# A nanobody against a DUF952 protein

The surface this nanobody covers combines a largely nonpolar helical patch with a polar stretch of helix and several loops, one rich in serine and glycine. It belongs to a DUF952 domain-containing protein from the Terrabacteria group.

Target sequence: MSMILHIAYRAQWERGQAEGAYQAESLATQGFIHTSRPDQLLGVANAIFKGQTDLVLLYVDPGKVSAEIKYEVPSGSHEAFPHIYGLLSTSAVIKVVDFLPDDNGLFALPADLASPE

Starting nanobody: QVQLQESGGGLVQAGGSLRLSCAASGRTSSIFAYGWFRKAPGKEREFVAAIYWRAGTTYYADSVKGRFAFSRDNAKNTVYLQMNSLKPEDTAVYYCVAGDPWFGGIYDEKDYNYWGQGTQVTVSS

Numbering runs sequentially along each chain, without an antibody scheme, and all mutations are in the binder. Every structure and outcome here comes from computation, with nothing measured in an assay. Each candidate is compared with the working design, the best one so far.

## CDR3 and the edges of the site

In the binder's CDR3, Gly105 grazes target Ser75 and Lys110 has no lasting contact. What do Gly105His and Lys110His do to binding?

Prediction: They impair it. The model cannot place this candidate reliably. A histidine ring may crowd the Ser75 loop, though either mutation could be responsible.

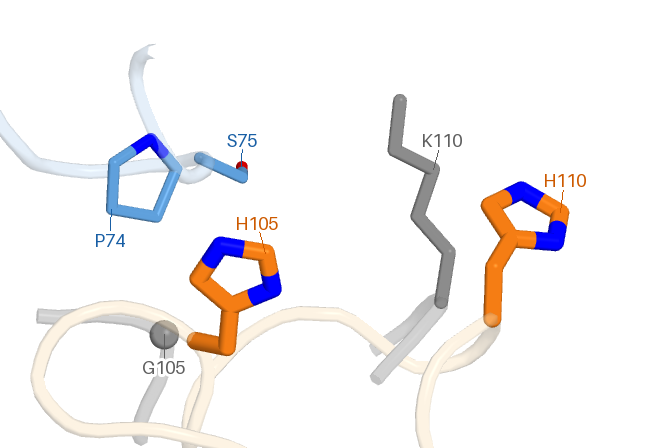
Gly105His and Lys110His near target Pro74 and Ser75, with old side chains gray, new ones orange and target residues blue. The close-ups each come from a single predicted structure, whose polar contacts are dashed; the text goes by what most predictions agree on, which may be fewer bonds.

Binder Ala55 rests on target Lys50, Trp102 on target His34, Val44, Ile48 and Phe81, and Asp108 hydrogen-bonds to target Ser75. Would Ala55Gly, Trp102Phe and Asp108Ser tighten or loosen the grip?

Prediction: Loosen it. No dependable pose emerges. All three side chains shrink, so lost packing and reach are plausible causes.

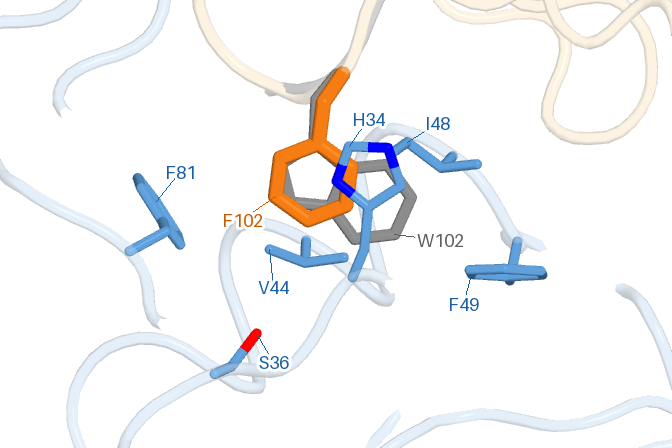
Trp102Phe among target His34, Val44, Ile48, Phe49 and Phe81.

Ser30 in CDR1 lies against target Glu25, while Thr57 in CDR2 hydrogen-bonds to the backbone of target Ala47. Do Ser30Asn and Thr57Asp favour binding or disfavour it?

Prediction: They disfavour it. The arrangement becomes uncertain. Aspartate normally cannot donate a hydrogen bond as threonine does, which may matter here.

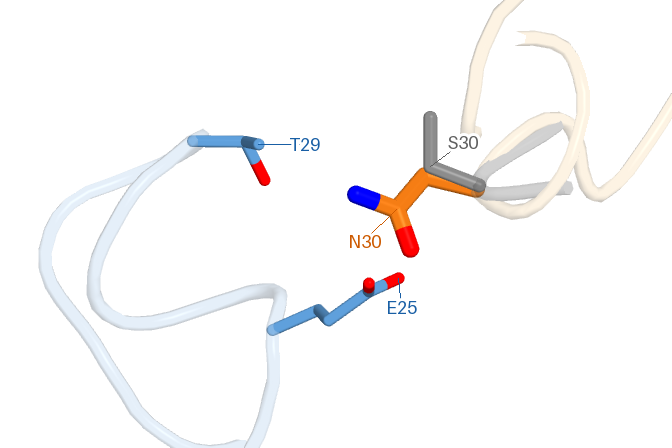
Ser30Asn, overlaid on the earlier design's pose, beside target Glu25 and Thr29.

Binder Asp100 hydrogen-bonds to target Thr29, and Asp111 brushes target Ser75. Do Asp100Glu and Asp111Glu reduce binding?

Prediction: No, they increase it, and both enter the working design. Glu100 keeps the Thr29 bond and adds packing and a backbone hydrogen bond with target Gln30. Glu111 only skims Gln30 and Ser75. Extra reach with unchanged charge probably helps, although the two effects cannot be separated.

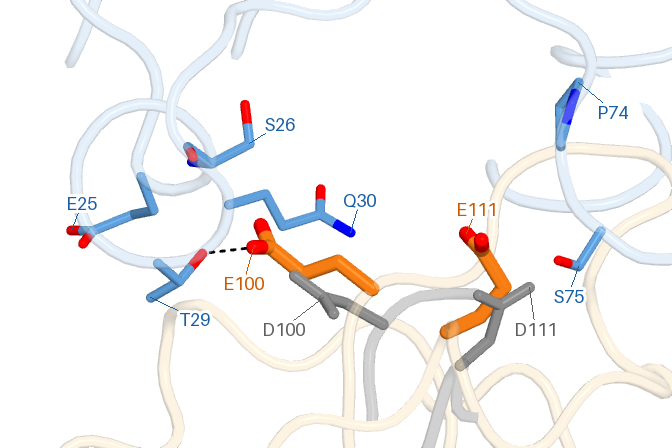
Asp100Glu and Asp111Glu with target Thr29, Gln30 and Ser75.

## CDR2 and the middle of CDR3

Binder Tyr52 covers target Ala47 and Ile48, Phe103 covers target Gly43, Val44, Ala47 and Phe81, and Gly105 sits by target Ser75. What do Tyr52Ala, Phe103Met and Gly105Tyr do to binding?

Prediction: They impair it severely. The model finds no trustworthy docking. Removing two rings from the nonpolar helix probably costs packing, and the new tyrosine may not fit.

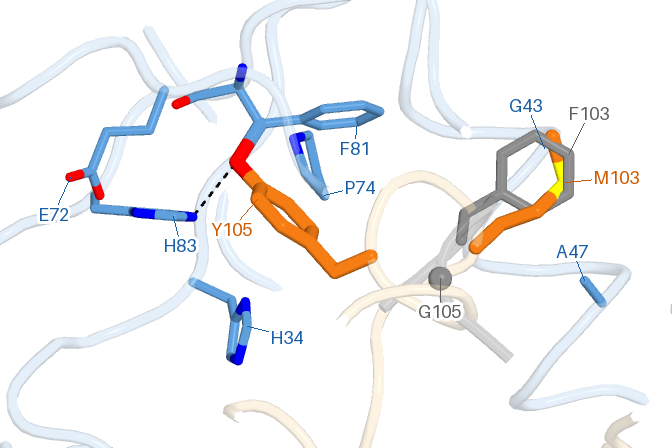
Phe103Met and Gly105Tyr near target Gly43, Ala47, Pro74 and Phe81.

Binder Pro101 lightly touches target Ile48, and Lys110 now grazes target Ser75. Would Pro101Ile and Lys110Arg tighten or loosen the grip?

Prediction: Loosen it greatly. The pose is unresolved, and such faint contacts do not explain why. Proline's rigid backbone may help position neighbouring binder Trp102 and Phe103.

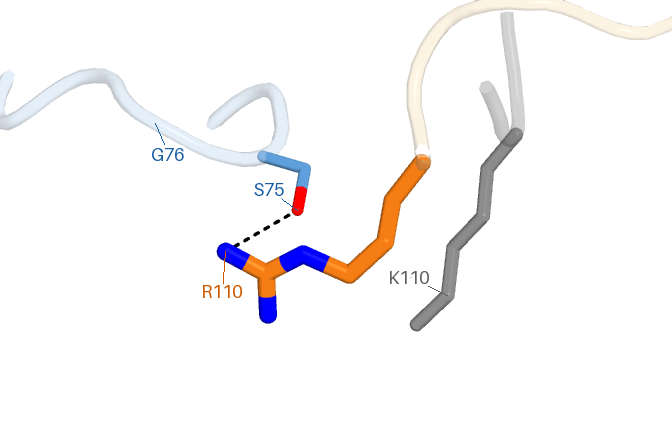
Lys110Arg beside target Ser75 and Gly76.

Binder Arg54 forms a salt bridge with target Asp54, hydrogen-bonds to target Gln52 and leans on target Tyr9. Gly105 still borders target Ser75. Do Arg54Leu and Gly105Asn favour binding or disfavour it?

Prediction: They strongly disfavour it. No reliable complex appears. Leucine offers neither charge nor side-chain hydrogen bonds, a likely cost, though asparagine may contribute.

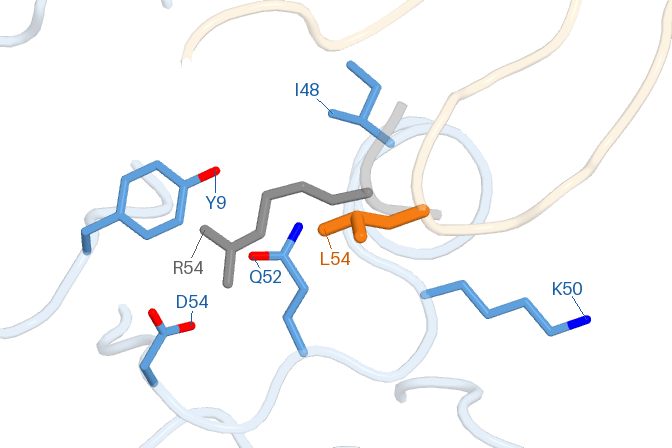
Arg54Leu facing target Tyr9, Gln52 and Asp54.

Binder Tyr52 sits on target Ala47 and Ile48, while Gly104 skirts target Ser75, Gly76 and Ser77. Do Tyr52Ser and Gly104Trp reduce binding?

Prediction: Yes, sharply. The binder's placement is doubtful. Serine probably covers the helix poorly, and tryptophan's own effect is unknown.

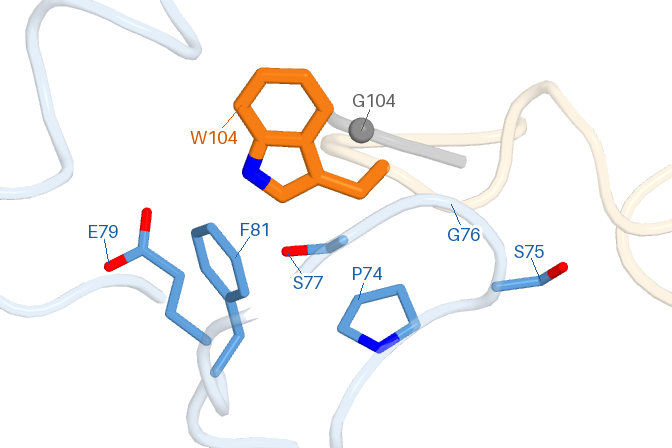
Gly104Trp alongside target Ser75, Gly76, Ser77, Glu79 and Phe81.

Binder Glu100 engages target Thr29 and Gln30, Glu111 skims target Gln30 and Ser75, and Asn113 brushes Thr29. What do Glu100Ser, Glu111His and Asn113Gln do to binding?

Prediction: They impair it greatly. The model settles on no convincing pose. Losing both carboxylates may deprive the target's polar groups of hydrogen-bond acceptors.

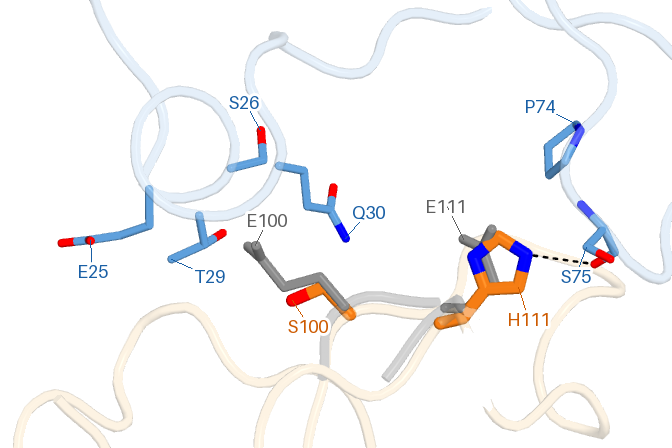
Glu100Ser and Glu111His near target Thr29, Gln30 and Ser75.

## The loops around target Ile48

Binder Phe32 rests on target Ile48, Tyr59 grazes target Ala47, and Gly104 skirts the target's Ser75 loop. Would Phe32Leu, Tyr59Val and Gly104Tyr tighten or loosen the grip?

Prediction: Tighten it, and all three carry forward. Leu32 still meets Ile48, while Val59 makes no regular contact. Tyr104 lies against target Gly76, Ser77, Glu79 and Phe81, and hydrogen-bonds to Glu79. Elsewhere, binder Arg54 gains a hydrogen bond to target Tyr9, and Thr57 gains packing and a backbone bond with Ala47. The gain may reflect better seating overall, so no single mutation earns the credit.

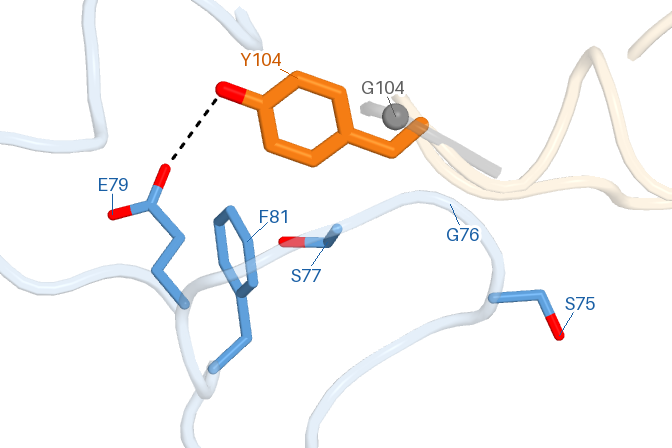
Gly104Tyr with target Gly76, Ser77, Glu79 and Phe81.

Binder Ala55 now nestles against target Ile48, Phe49 and Lys50, and Trp102 against target His34, Val44, Ile48 and Phe49. Do Ala55Met and Trp102Arg favour binding or disfavour it?

Prediction: They heavily disfavour it. The docking is unreliable. Arginine would bring charge into a mostly nonpolar pocket, and methionine may overfill alanine's space.

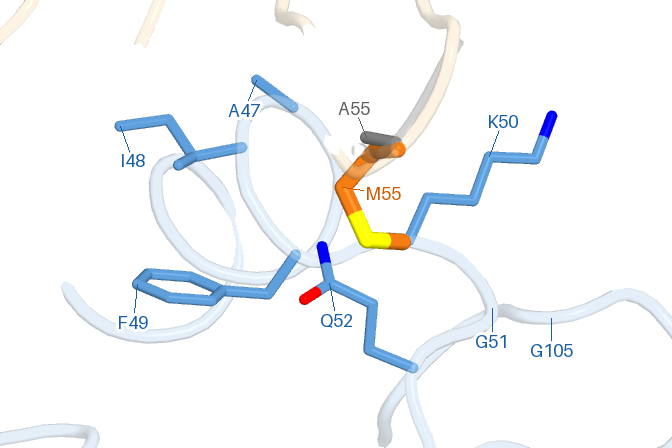
Ala55Met, overlaid on the earlier design's pose, near target Ile48, Phe49 and Lys50.

Binder Arg54 bonds with target Tyr9, Gln52 and Asp54, and Asp108 with target Ser75. Do Arg54Tyr and Asp108Trp reduce binding?

Prediction: Yes, by a wide margin. The model cannot position the binder with confidence. Aromatic rings are probably poor substitutes for these charged hydrogen-bonding groups.

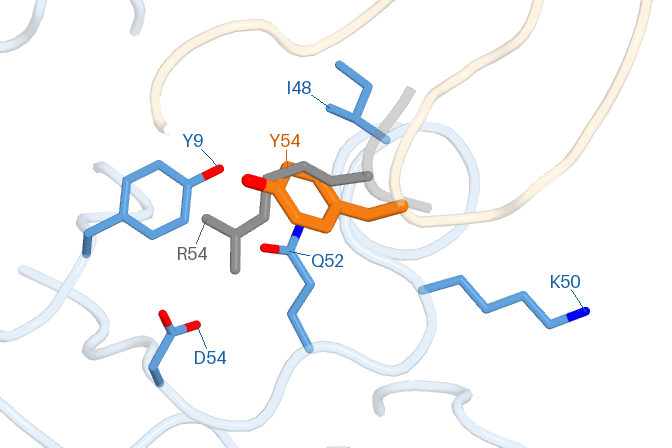
Arg54Tyr beside target Tyr9, Gln52 and Asp54.

Binder Ser30 touches target Glu25, and Tyr52 covers target Ala47 and Ile48. What do Ser30Trp and Tyr52Arg do to binding?

Prediction: They impair it severely. No clear pose results. Tryptophan may crowd the edge, while arginine seems ill suited to the nonpolar helix.

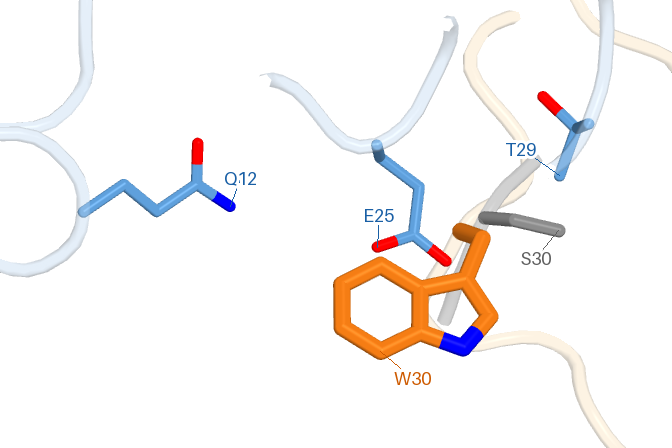
Ser30Trp, overlaid on the earlier design's pose, near target Gln12, Glu25 and Thr29.

Binder Leu32 and Tyr52 both meet target Ile48, Tyr52 also meets target Ala47, and Glu100 bonds with target Thr29 and Gln30. Would Leu32Gly, Tyr52Thr and Glu100Tyr tighten or loosen the grip?

Prediction: Loosen it greatly. The complex is poorly defined. Less cover for Ile48 and the missing carboxylate could each contribute.

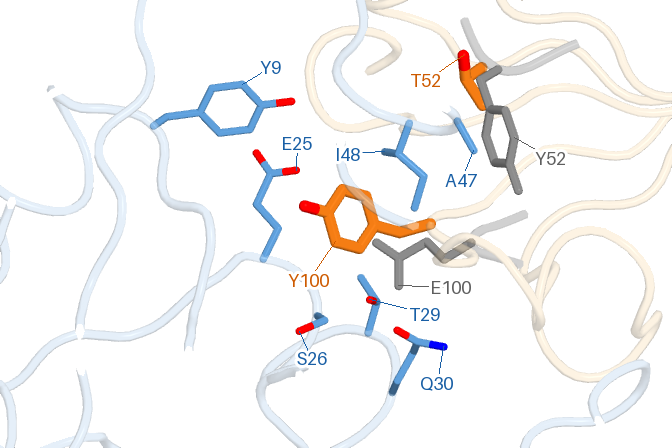
Glu100Tyr and Tyr52Thr with target Thr29, Gln30, Ala47 and Ile48.

## The polar rim and the target's serine loop

Binder Arg54 engages target Tyr9, Gln52 and Asp54, while Glu100 engages target Thr29 and Gln30. Do Arg54Asn and Glu100Asp favour binding or disfavour it?

Prediction: They disfavour it. Asn54 only brushes target Tyr9, Lys50 and Gln52, with no salt bridge. Asp100 keeps just the backbone bond with Gln30, and binder Ser30 leaves target Glu25. Shorter side chains seem to reach these partners less well.

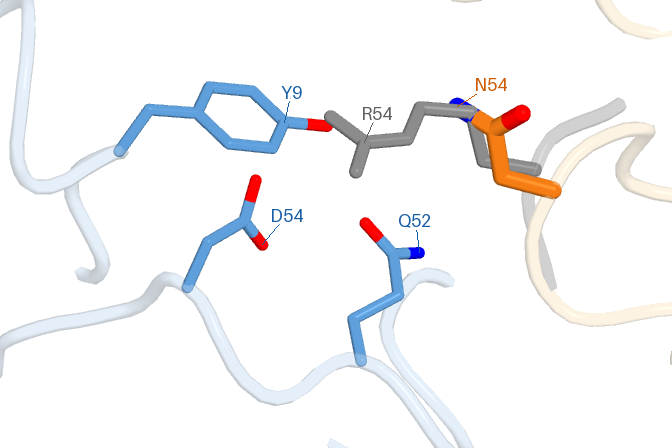
Arg54Asn facing target Tyr9, Gln52 and Asp54.

Binder Tyr104 contacts target Gly76, Ser77, Glu79 and Phe81, hydrogen-bonding to Glu79, while Gly105 grazes target Ser75. Do Tyr104Gly and Gly105Ser reduce binding?

Prediction: No, they increase it, and both join the working design. Gly104 merely skims Gly76 and Ser77, but Ser105 hydrogen-bonds to the Ser75 backbone. Binder Asp108 also gains packing and a backbone bond with Gly76. Meanwhile, Leu32 leaves target Ile48, and Glu100 loses its packing on target Thr29 and its backbone bond with target Gln30. A closer fit along the serine loop may outweigh those losses.

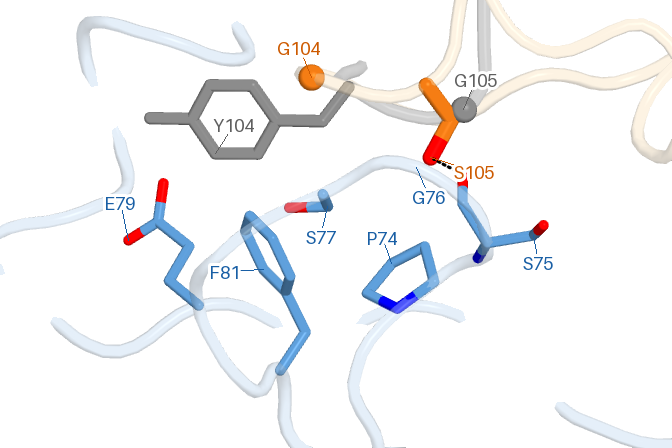
Tyr104Gly and Gly105Ser along target Ser75, Gly76, Ser77 and Glu79.

Binder Tyr52 lies on target Ala47 and Ile48, while Glu100 hydrogen-bonds to target Thr29 and rests on target Gln30. What do Tyr52Trp and Glu100Gln do to binding?

Prediction: They impair it greatly. Both new residues keep those contacts, and Gln100 adds a backbone bond with Gln30. However, binder Ala55 loses target Ile48 and Phe49, and Thr57 loses its bond to Ala47. The larger ring may displace CDR2, though the lost charge could also matter.

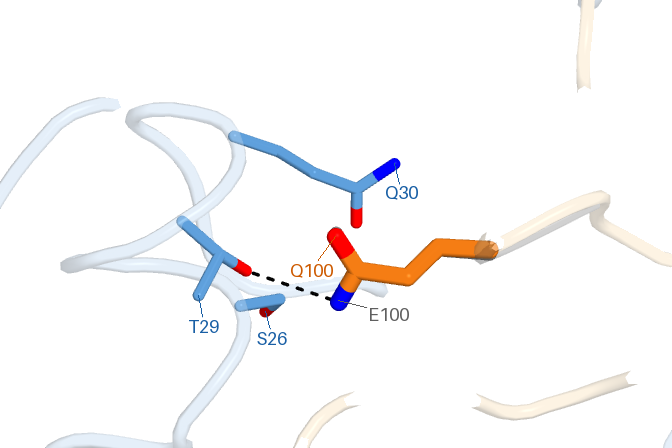
Glu100Gln beside target Ser26, Thr29 and Gln30.

Binder Trp102 fills the pocket of target His34, Val44, Ile48, Phe49 and Phe81. Gly104 skims target Gly76 and Ser77, and Glu111 now hydrogen-bonds to the target Ser75 backbone. Would Trp102Tyr, Gly104Leu and Glu111Tyr tighten or loosen the grip?

Prediction: Loosen it greatly. Tyr102 misses Phe49 and Phe81, Leu104 rests on Ser77, and Tyr111 has no stable contact. Binder Ser105 loses its Ser75 bond, and Ala55 leaves Phe49. Binder Leu32 regains Ile48, and Glu100 trades packing on target Gln30 for a backbone bond there and packing on target Thr29. The emptier pocket and lost Ser75 bonds probably dominate.

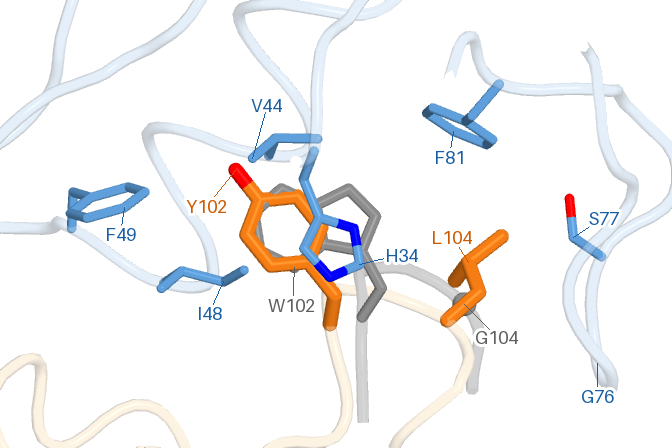
Trp102Tyr and Gly104Leu with target His34, Val44, Ile48, Phe49, Ser77 and Phe81.

## The whole interface

The best design overall carries Phe32Leu, Tyr59Val, Asp100Glu, Gly105Ser and Asp111Glu, with position 104 back at glycine. It is predicted to bind far better than the starting nanobody, through a confidently modelled interface.

Final nanobody: QVQLQESGGGLVQAGGSLRLSCAASGRTSSILAYGWFRKAPGKEREFVAAIYWRAGTTVYADSVKGRFAFSRDNAKNTVYLQMNSLKPEDTAVYYCVAGEPWFGSIYDEKEYNYWGQGTQVTVSS

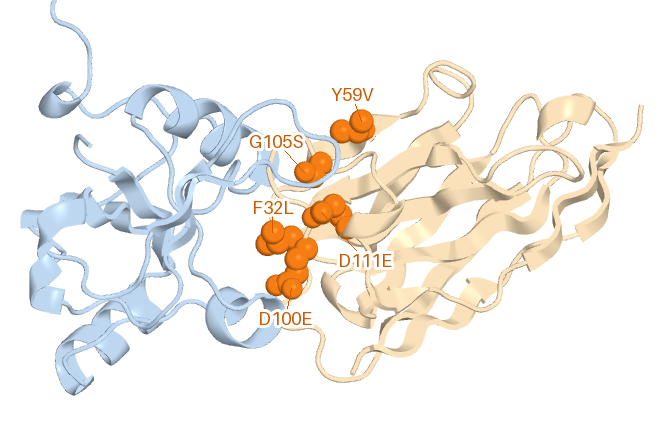
The final complex, with the target pale blue, the binder pale orange and side chains that differ from the start as orange spheres.

What does this target want from a binder? Because every candidate combines mutations, preferences at single positions remain inferences.

At the nonpolar centre, the predictions favour binder Trp102 in the pocket, Phe103 over target Gly43, Val44, Ala47 and Phe81, and Tyr52 on target Ala47 and Ile48. Small binder Ala55 fits against target Ile48, Phe49 and Lys50, while Thr57 offers a hydroxyl near the Ala47 backbone.

Around the rim, they favour long, charged side chains: binder Arg54 for target Tyr9, Gln52 and Asp54, and Glu100 for target Thr29 and Gln30. Along target Ser75 and Gly76, they favour hydrogen bonds from binder Ser105, Asp108 and Glu111. Binder position 104 accommodates tyrosine, but glycine paired with Ser105 does better.

The predictions argue against shrinking or charging the central aromatics, enlarging Tyr52, replacing Pro101, removing the rim's charges, and putting anything larger than serine at binder positions 30 or 105.